# A nanobody against an HxlR-type helix-turn-helix protein

The target is an HxlR-type helix-turn-helix protein from the Terrabacteria group, possibly a single domain of a longer chain.

Target sequence: MNGNLKEEKKVFAANGIKNTGFYYTKSLIQGKYKLPILYCLQLDGPTRCNELLRKMETATFRSLTKALKELEADGLIIRKDYGEIPPPRVEYSLSERSRSLEPVLDAFCLWGQEHREDAVPMD

Starting nanobody: QVQLVESGGGLVQPGGSLRLSCAASGSDFSLLHLGWYRQAPGKQRELVAHIDSKGKLKYADSVKGRFTISRDNAKNTVYLQMNSLKPEDTAVYYCNEYQEDDDDDDDDTPAYLDSWGQGTQVTVSS

Modelled complex:
């Protein structure tokens, strides 16, 4: 789906940043863990919460699960429950909606690869 | 993070008994759901017995009437009493705990965090 970036300038001028497509995308992925979760799922495929927590290193269980629930509520990840026999086995994966976001994730990675060695700090 | 240490395995004759223990640390034990699992050589790991945080019990059909799971919240320990042992009970026995996120009991989509012990060998041979 191709957007109209020339129209975004008009939307910004008339209605402010909150009505732009940029702001919409930001609102879906903002926070400490949402982009890293989506990236991990892009690279590794279906992943359990234990593994995501290990990969985030600094996340708490609660902060990670909050991000997972918000991503699921926004339709960006799919939660698959493999059955009733304990212990529960639950995996998370990208939805079709977030597969359409993969070019955005790729752009983050490519820009970072090209610019992480520039003189300007990246923090 | 919850850490689990199993003990009590060993070699026993058919018809004998063993008591496995699993000590947990690193979390509020009363909130944990606990289970014993086993894996024989060349087979998949299977549930043996489970006790949830509220004391609800579940047993594999093959061990009903012979094995008893119990928990002692004061000692942060879950037990598996194994009686009338058979050669087919020979396996590595693993302790598992899991917990769901937070106190939201009405959540239809909980996330889970779990831990496994290193396992203890039980061998039943004549």
């Amino acid at each position: 789906m191709n957007g109209n970036l020339k129209e975004e300038k008009k939307v910004f001028a008339a209605n402010g940043i909150k009505n732009t497509g940029f702001y919409y995308t930001k609102s879906l992925i903002q926070g400490k863990y949402k982009l890293p979760i989506l990236y991990c799922l892009q690279l590794d495929g279906p992943t359990r919460c234990n593994e995501l927590l290990r990969k985030m290193e600094t996340a708490t269980f609660r902060s990670l699960t909050k991000a997972l629930k918000e991503l699921e509520a926004d339709g960006l990840i799919i939660r698959k429950d493999y059955g009733e026999i304990p212990p529960p086995r639950v995996e998370y994966s990208l939805s079709e909606r977030s597969r359409s976001l993969e070019p955005v994730l790729d752009a983050f990675c490519l820009w970072g690869q090209e610019h992480r060695e520039d003189a300007v700090p990246m923090d | 993070q919850v850490q689990l240490v199993e003990s009590g395995g060993g070699l026993v004759q058919p018809g004998g008994s063993l008591r496995l223990s699993c000590a947990a640390s690193g979390s509020d034990f009363s909130l944990l759901h606990l289970g014993w699992y086993r894996q024989a050589p060349g087979k998949q790991r299977e549930l043996v017995a489970h006790i949830d945080s509220k004391g609800k019990l579940k047993y594999a059909d093959s061990v009903k009437g012979r094995f008893t799971i119990s928990r002692d919240n004061a000692k942060n320990t879950v037990y598996l009493q194994m009686n009338s042992l058979k050669p087919e009970d020979t396996a590595v026995y693993y302790c598992n705990e899991y917990q769901e996120d937070d106190d939201d009991d009405d959540d239809d989509t909980p996330a889970y965090l779990d831990s496994w012990g290193q396992g203890t060998q039980v061998t039943v041979s004549s």

Residues are numbered sequentially along each chain, without an antibody numbering scheme. The target's site includes a helical face carrying Phe61, Arg62, Thr65 and Lys69, a neighboring patch around Arg48 and Asn50, strand residues Arg79 and Val90, and a loop formed by Pro86, Pro87 and Pro88. The nanobody meets it mainly through a long, acidic CDR3, with help from CDR2 and the framework.

All structures and shifts in binding described here come from computation, not experiment. Each design is compared with the template, meaning the best design up to that point.

## CDR3 near Phe61 and the proline loop

What does E100F do, putting an aromatic ring where the binder's Glu100 only grazes the target's Phe61? The predicted effect is strongly negative, and no reliable binding pose emerges. So faint a contact cannot explain this, though the glutamate may matter to the shape of CDR3.

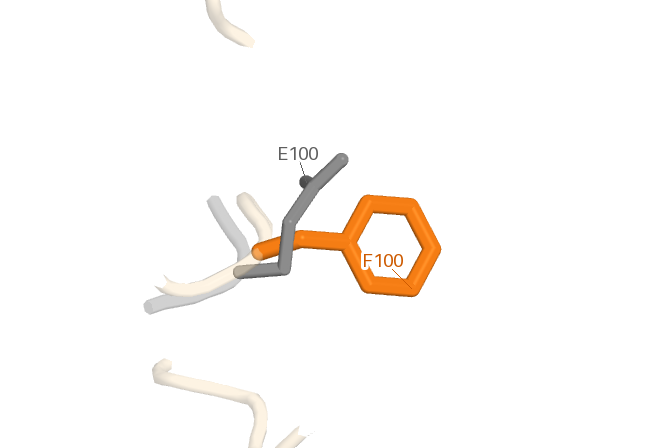
E100F is shown with no target residue near enough to draw; in these close-ups, old side chains are gray, new ones orange and target residues blue. Dashes in these pictures mark polar contacts in a single prediction; the text goes by what most predictions agree on, which may be fewer bonds.

How does the binder fare with Y112D and L113V together? Its Tyr112 rests on the target's Pro88 and Val90, and its Leu113 on Asn50, Leu53 and Phe61. The pair is predicted to be severely damaging, leaving the complex without a credible arrangement. A charge and a shorter side chain probably cover these largely nonpolar surfaces poorly, but their effects cannot be separated.

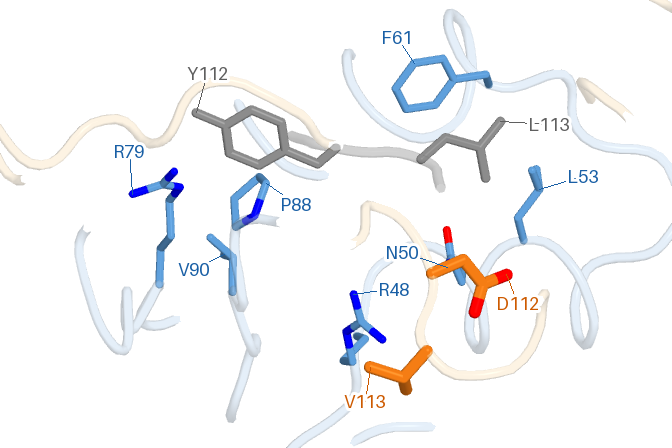
Y112D and L113V are overlaid on the template's pose, near target residues including Asn50, Leu53, Phe61, Pro88 and Val90.

What if Y112D is paired with Y98L, replacing the binder tyrosine that lies along the target's Pro86, Pro87 and Pro88? Predicted affinity falls steeply, and the nanobody cannot be placed with confidence. Aromatic rings stack well on prolines, so losing either tyrosine could be responsible.

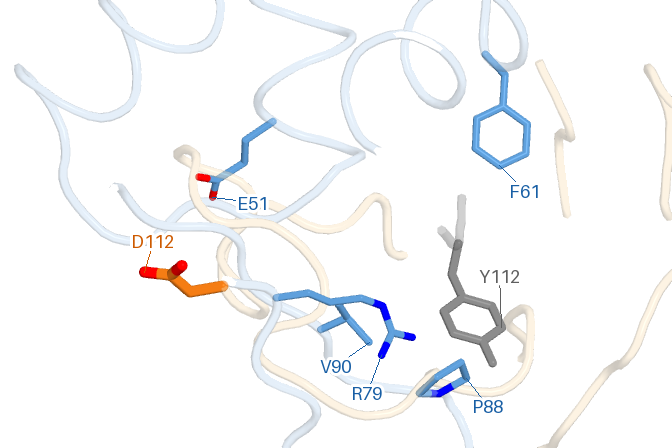
Y112D is overlaid on the template's pose, near the target's Phe61, Arg79, Pro88 and Val90.

## The acidic run and the basic helix

The binder's Asp102 lies against the target's Arg62 and forms a salt bridge with it. What follows when D102G removes that side chain? The change is computed to be favorable and enters the template. Gly102 has no lasting target contact, but the binder's Thr109 gains a backbone hydrogen bond to the target's Lys69. Removing a charge from a crowded run of aspartates may let the loop settle more comfortably.

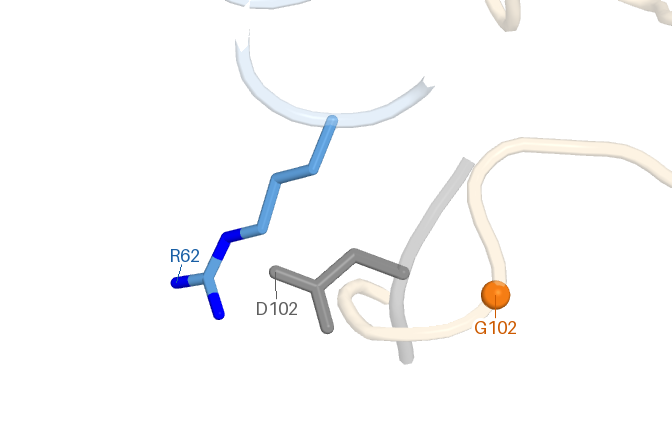
D102G is shown beside the target's Arg62.

And D107V, which removes the binder's salt bridge from Asp107 to the target's Lys69? This is computed to be highly unfavorable, with no dependable pose. A branched, nonpolar side chain may suit this charged stretch poorly, although the cause is uncertain without a structure.

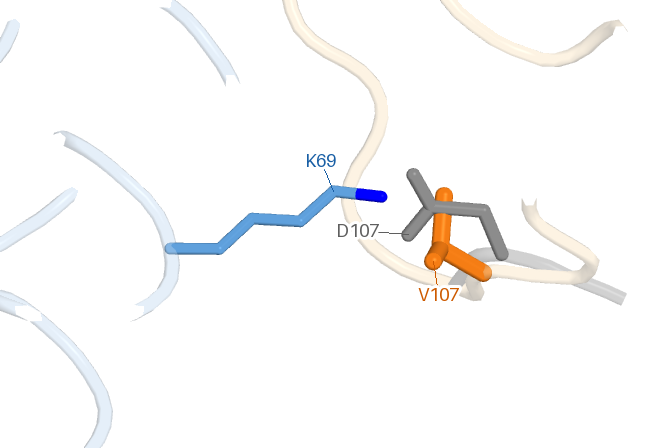
D107V is shown beside the target's Lys69.

In the current template, the binder's Asp103 pairs with the target's Arg62. What does D103A bring? It is predicted to be advantageous and is carried forward. Ala103 merely brushes the target's Lys69, so new contacts do not account for the gain. Less repulsion within the acidic loop is one possibility.

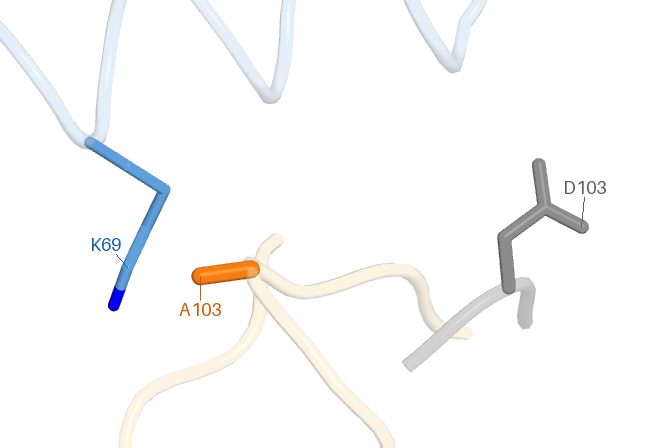
D103A is shown near the target's Lys69, with the earlier binder overlaid on the new pose.

## CDR3 between helix and strands

What comes of combining P110Q and L113A? The binder's Pro110 makes a backbone hydrogen bond to the target's Arg79, while Leu113 nestles against Cys49, Asn50, Leu53 and Phe61. Predicted affinity falls sharply, and no convincing complex forms in the model. Glutamine may loosen the loop and alanine may leave a hollow, but neither is tested alone.

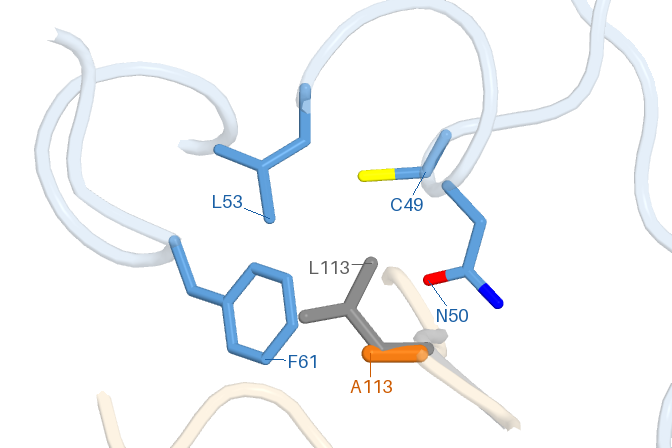
L113A is shown among the target's Cys49, Asn50, Leu53 and Phe61.

How about P110W alone, placing a large ring at the position whose backbone bonds to the target's Arg79? It is predicted to be very damaging. Trp110 keeps that bond, hydrogen-bonds to the target's Glu72, and presses against Leu68, Lys69, Glu72, Arg79 and Tyr92. The binder's Gly102 and Ala103 also gain contacts with the helix, but its Asp107 and Thr109 lose their bonds to Lys69. The bulky ring seems to rearrange the loop, showing that added contacts need not mean a better fit.

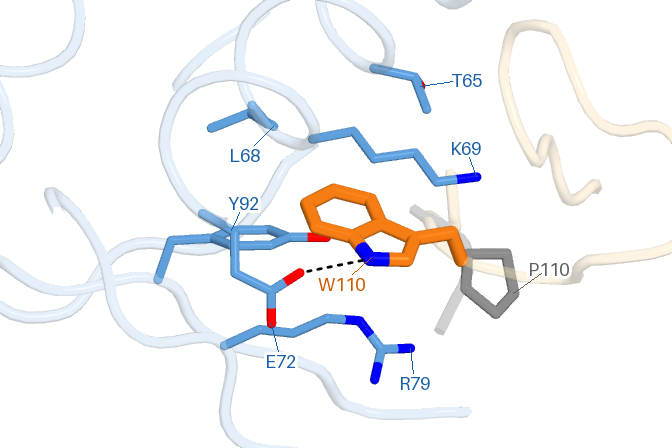
P110W is shown with the target's Thr65, Leu68, Lys69, Glu72, Arg79 and Tyr92.

What does Y112W do, enlarging the binder ring that sits on the target's Pro88 and Val90? The predicted effect is heavily negative, and the pose becomes unreliable. Being aromatic is apparently not enough here, perhaps because tryptophan is too wide for the space.

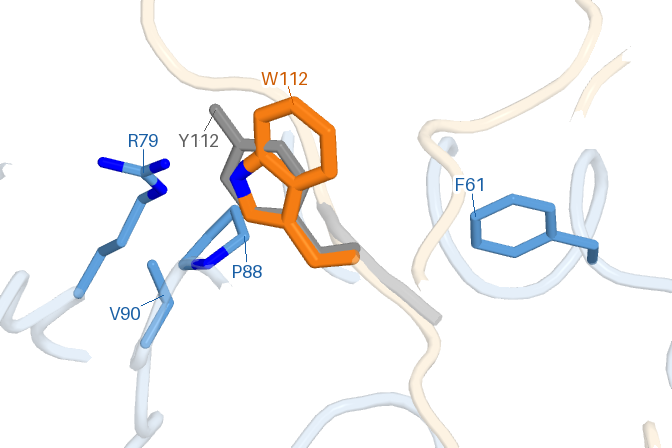
Y112W is shown near the target's Phe61, Arg79, Pro88 and Val90.

What happens when D107E lengthens the binder side chain that pairs with the target's Lys69? The change is predicted to be tolerated, with about the same result as the template, which keeps Asp107. Glu107 finds no steady partner, and the binder's Thr109 loses its backbone bond to Arg79. Meanwhile, its Ala103 settles against the target's Thr65 and Lys66, and its Asp104 pairs with Arg62, possibly compensating. Set beside the valine result, this suggests that an acidic or polar character at 107 matters more than the particular salt bridge.

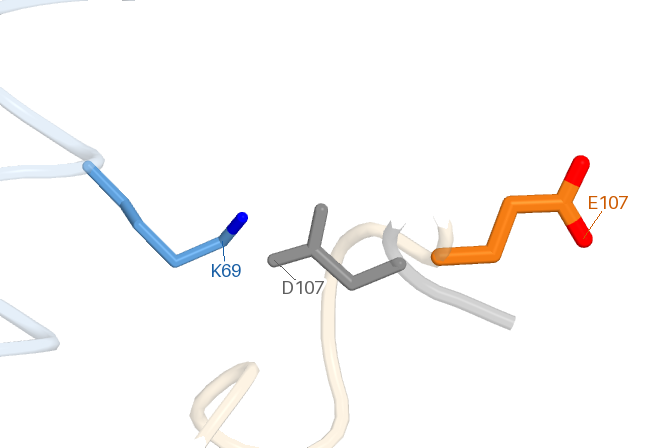
D107E is shown beside the target's Lys69.

## The charged and polar rim

The binder's Leu31, in CDR1, makes no regular contact with the target, whereas its Asp114 forms a salt bridge with Arg48 and a backbone hydrogen bond to Asn50. How do L31I and D114E fare together? Predicted affinity rises, and both join the template. Ile31 still has no steady contact, Glu114 keeps both interactions, and the binder's Gln99 now leans on the target's Phe61. The longer acid may give CDR3 room to shift, though an indirect effect of Ile31 is also possible.

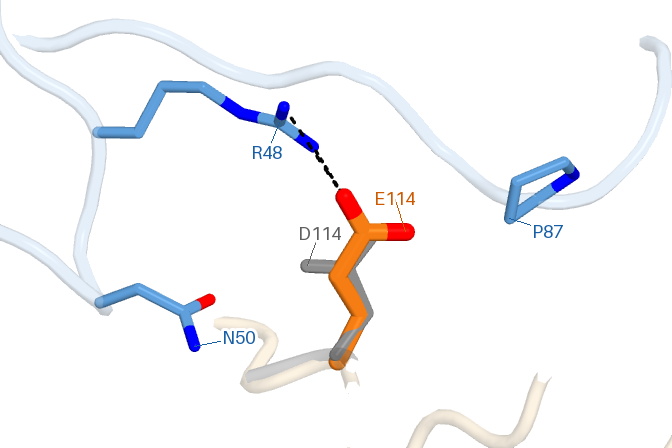
D114E is shown with the target's Arg48, Asn50 and Pro87.

What about T109E with Y112F? The binder's Thr109 hydrogen-bonds to the target's Lys69, makes backbone bonds to Lys69 and Arg79, and rests on Arg79, while Tyr112 covers Pro88 and Val90. The combination is computed to be unfavorable. Phe112 preserves the ring's packing. Glu109 still touches Arg79, but retains only the backbone bond to Lys69 and sits near the target's negatively charged Glu72. The binder's Asp101 also stops packing against Arg62. Repulsion and lost hydrogen bonds are plausible causes, though the missing tyrosine hydroxyl may contribute.

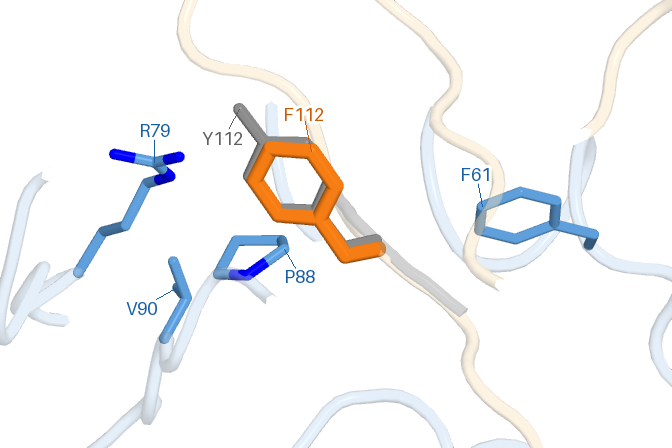
Y112F is shown near the target's Phe61, Arg79, Pro88 and Val90.

The binder's Gly102 makes only glancing contact with the target's Thr65. What does G102N do there? The predicted effect is positive, and this design becomes the template. Asn102 hydrogen-bonds to the target's Lys69, and the binder's Asp104 and Asp105 gain salt bridges to Arg62 and Lys69 respectively, although Thr109 loses its backbone bond to Arg79. A neutral amide probably offers a polar contact without restoring the crowding of charge that came with aspartate.

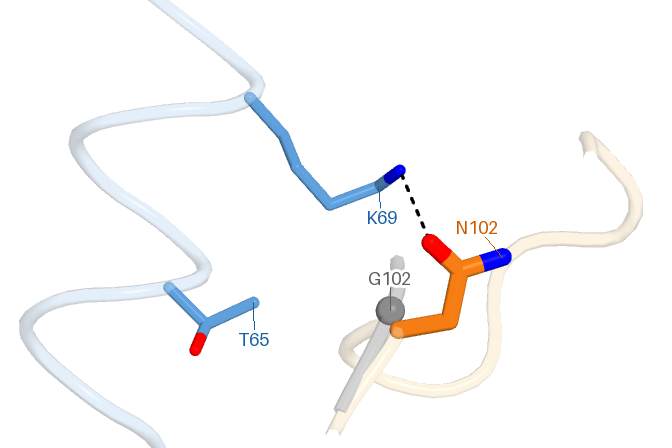
G102N is shown with the target's Thr65 and Lys69.

How does Q99I fare, given that the binder's Gln99 lies against the target's Phe61? Predicted affinity is essentially unchanged, so the template keeps glutamine. Ile99 touches the same ring, while the binder's Ala103 loses contact with Lys66. Either side chain appears able to supply this packing.

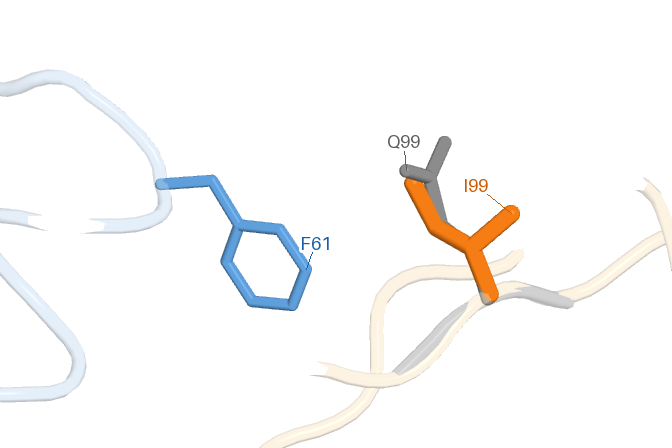
Q99I is shown beside the target's Phe61.

What results from N96H with T109L? The binder's Asn96 touches the target's Pro87, and its Thr109 bonds to Lys69 and rests on Arg79. The design is computed to be strongly unfavorable. His96 still touches Pro87 and Leu109 still touches Arg79, but the bonds from 109 to Lys69 vanish. The binder also loses the contacts of Tyr98 with Pro87, Asn102 with Lys69, and Ala103 with Lys66. Leucine lacks threonine's hydroxyl and histidine may crowd Tyr98, so either change could be at fault.

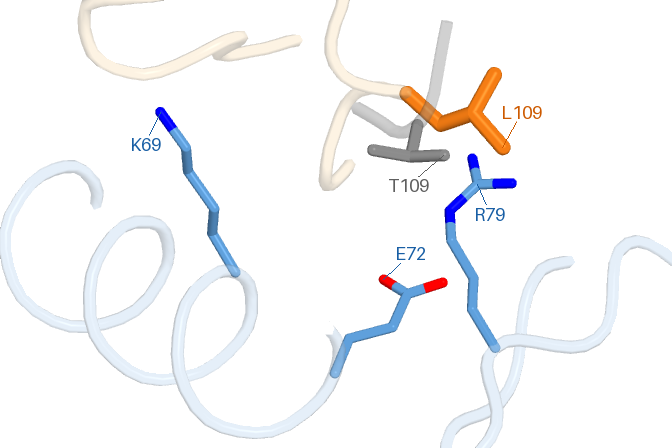
T109L is shown with the target's Lys69, Glu72 and Arg79.

## The whole interface

The best design carries L31I, D102N (reached by way of glycine), D103A and D114E. It is predicted to bind far better than the starting nanobody, with a confidently modelled interface.

Final sequence: QVQLVESGGGLVQPGGSLRLSCAASGSDFSILHLGWYRQAPGKQRELVAHIDSKGKLKYADSVKGRFTISRDNAKNTVYLQMNSLKPEDTAVYYCNEYQEDNADDDDDTPAYLESWGQGTQVTVSS

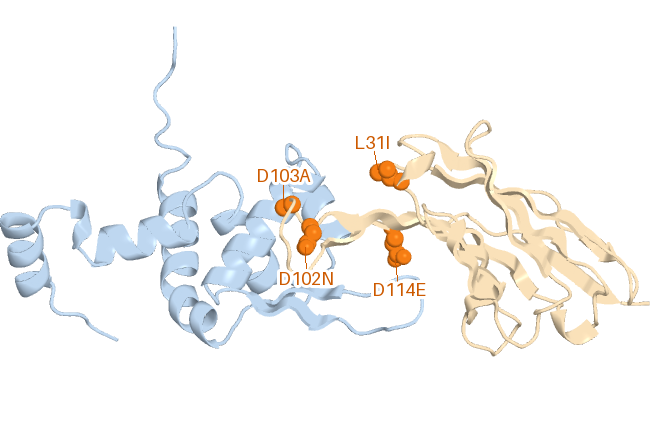
The final complex is shown with the target pale blue, the binder pale orange, and side chains that differ from the start as orange spheres.

The predictions favor keeping the binder's nonpolar contacts: Tyr112 on the target's Pro88 and Val90, Leu113 against Cys49, Asn50, Leu53 and Phe61, and Tyr98 on the proline loop, alongside framework Tyr37 and Trp116. The evidence for Tyr98 and Leu113 comes only from paired changes, and those framework residues are untested.

Along the target's basic helix, the predictions favor well-placed acids over an unbroken run of them. The binder's Asp101 and Asp104 pair with Arg62, and its Asp105 and Asp107 with Lys69, while 102 does best with a neutral amide and 103 with a small, uncharged residue. Thr109 supplies hydrogen bonds to Lys69, Pro110 a backbone bond to Arg79, and an acid at 114 meets Arg48. Position 99 accepts glutamine or isoleucine.

The changes to avoid, by these predictions, are tryptophan at 110 or 112, phenylalanine at 100 and valine at 107. With less certainty, they also argue against a charge at 112, shrinking Leu113 or replacing Thr109.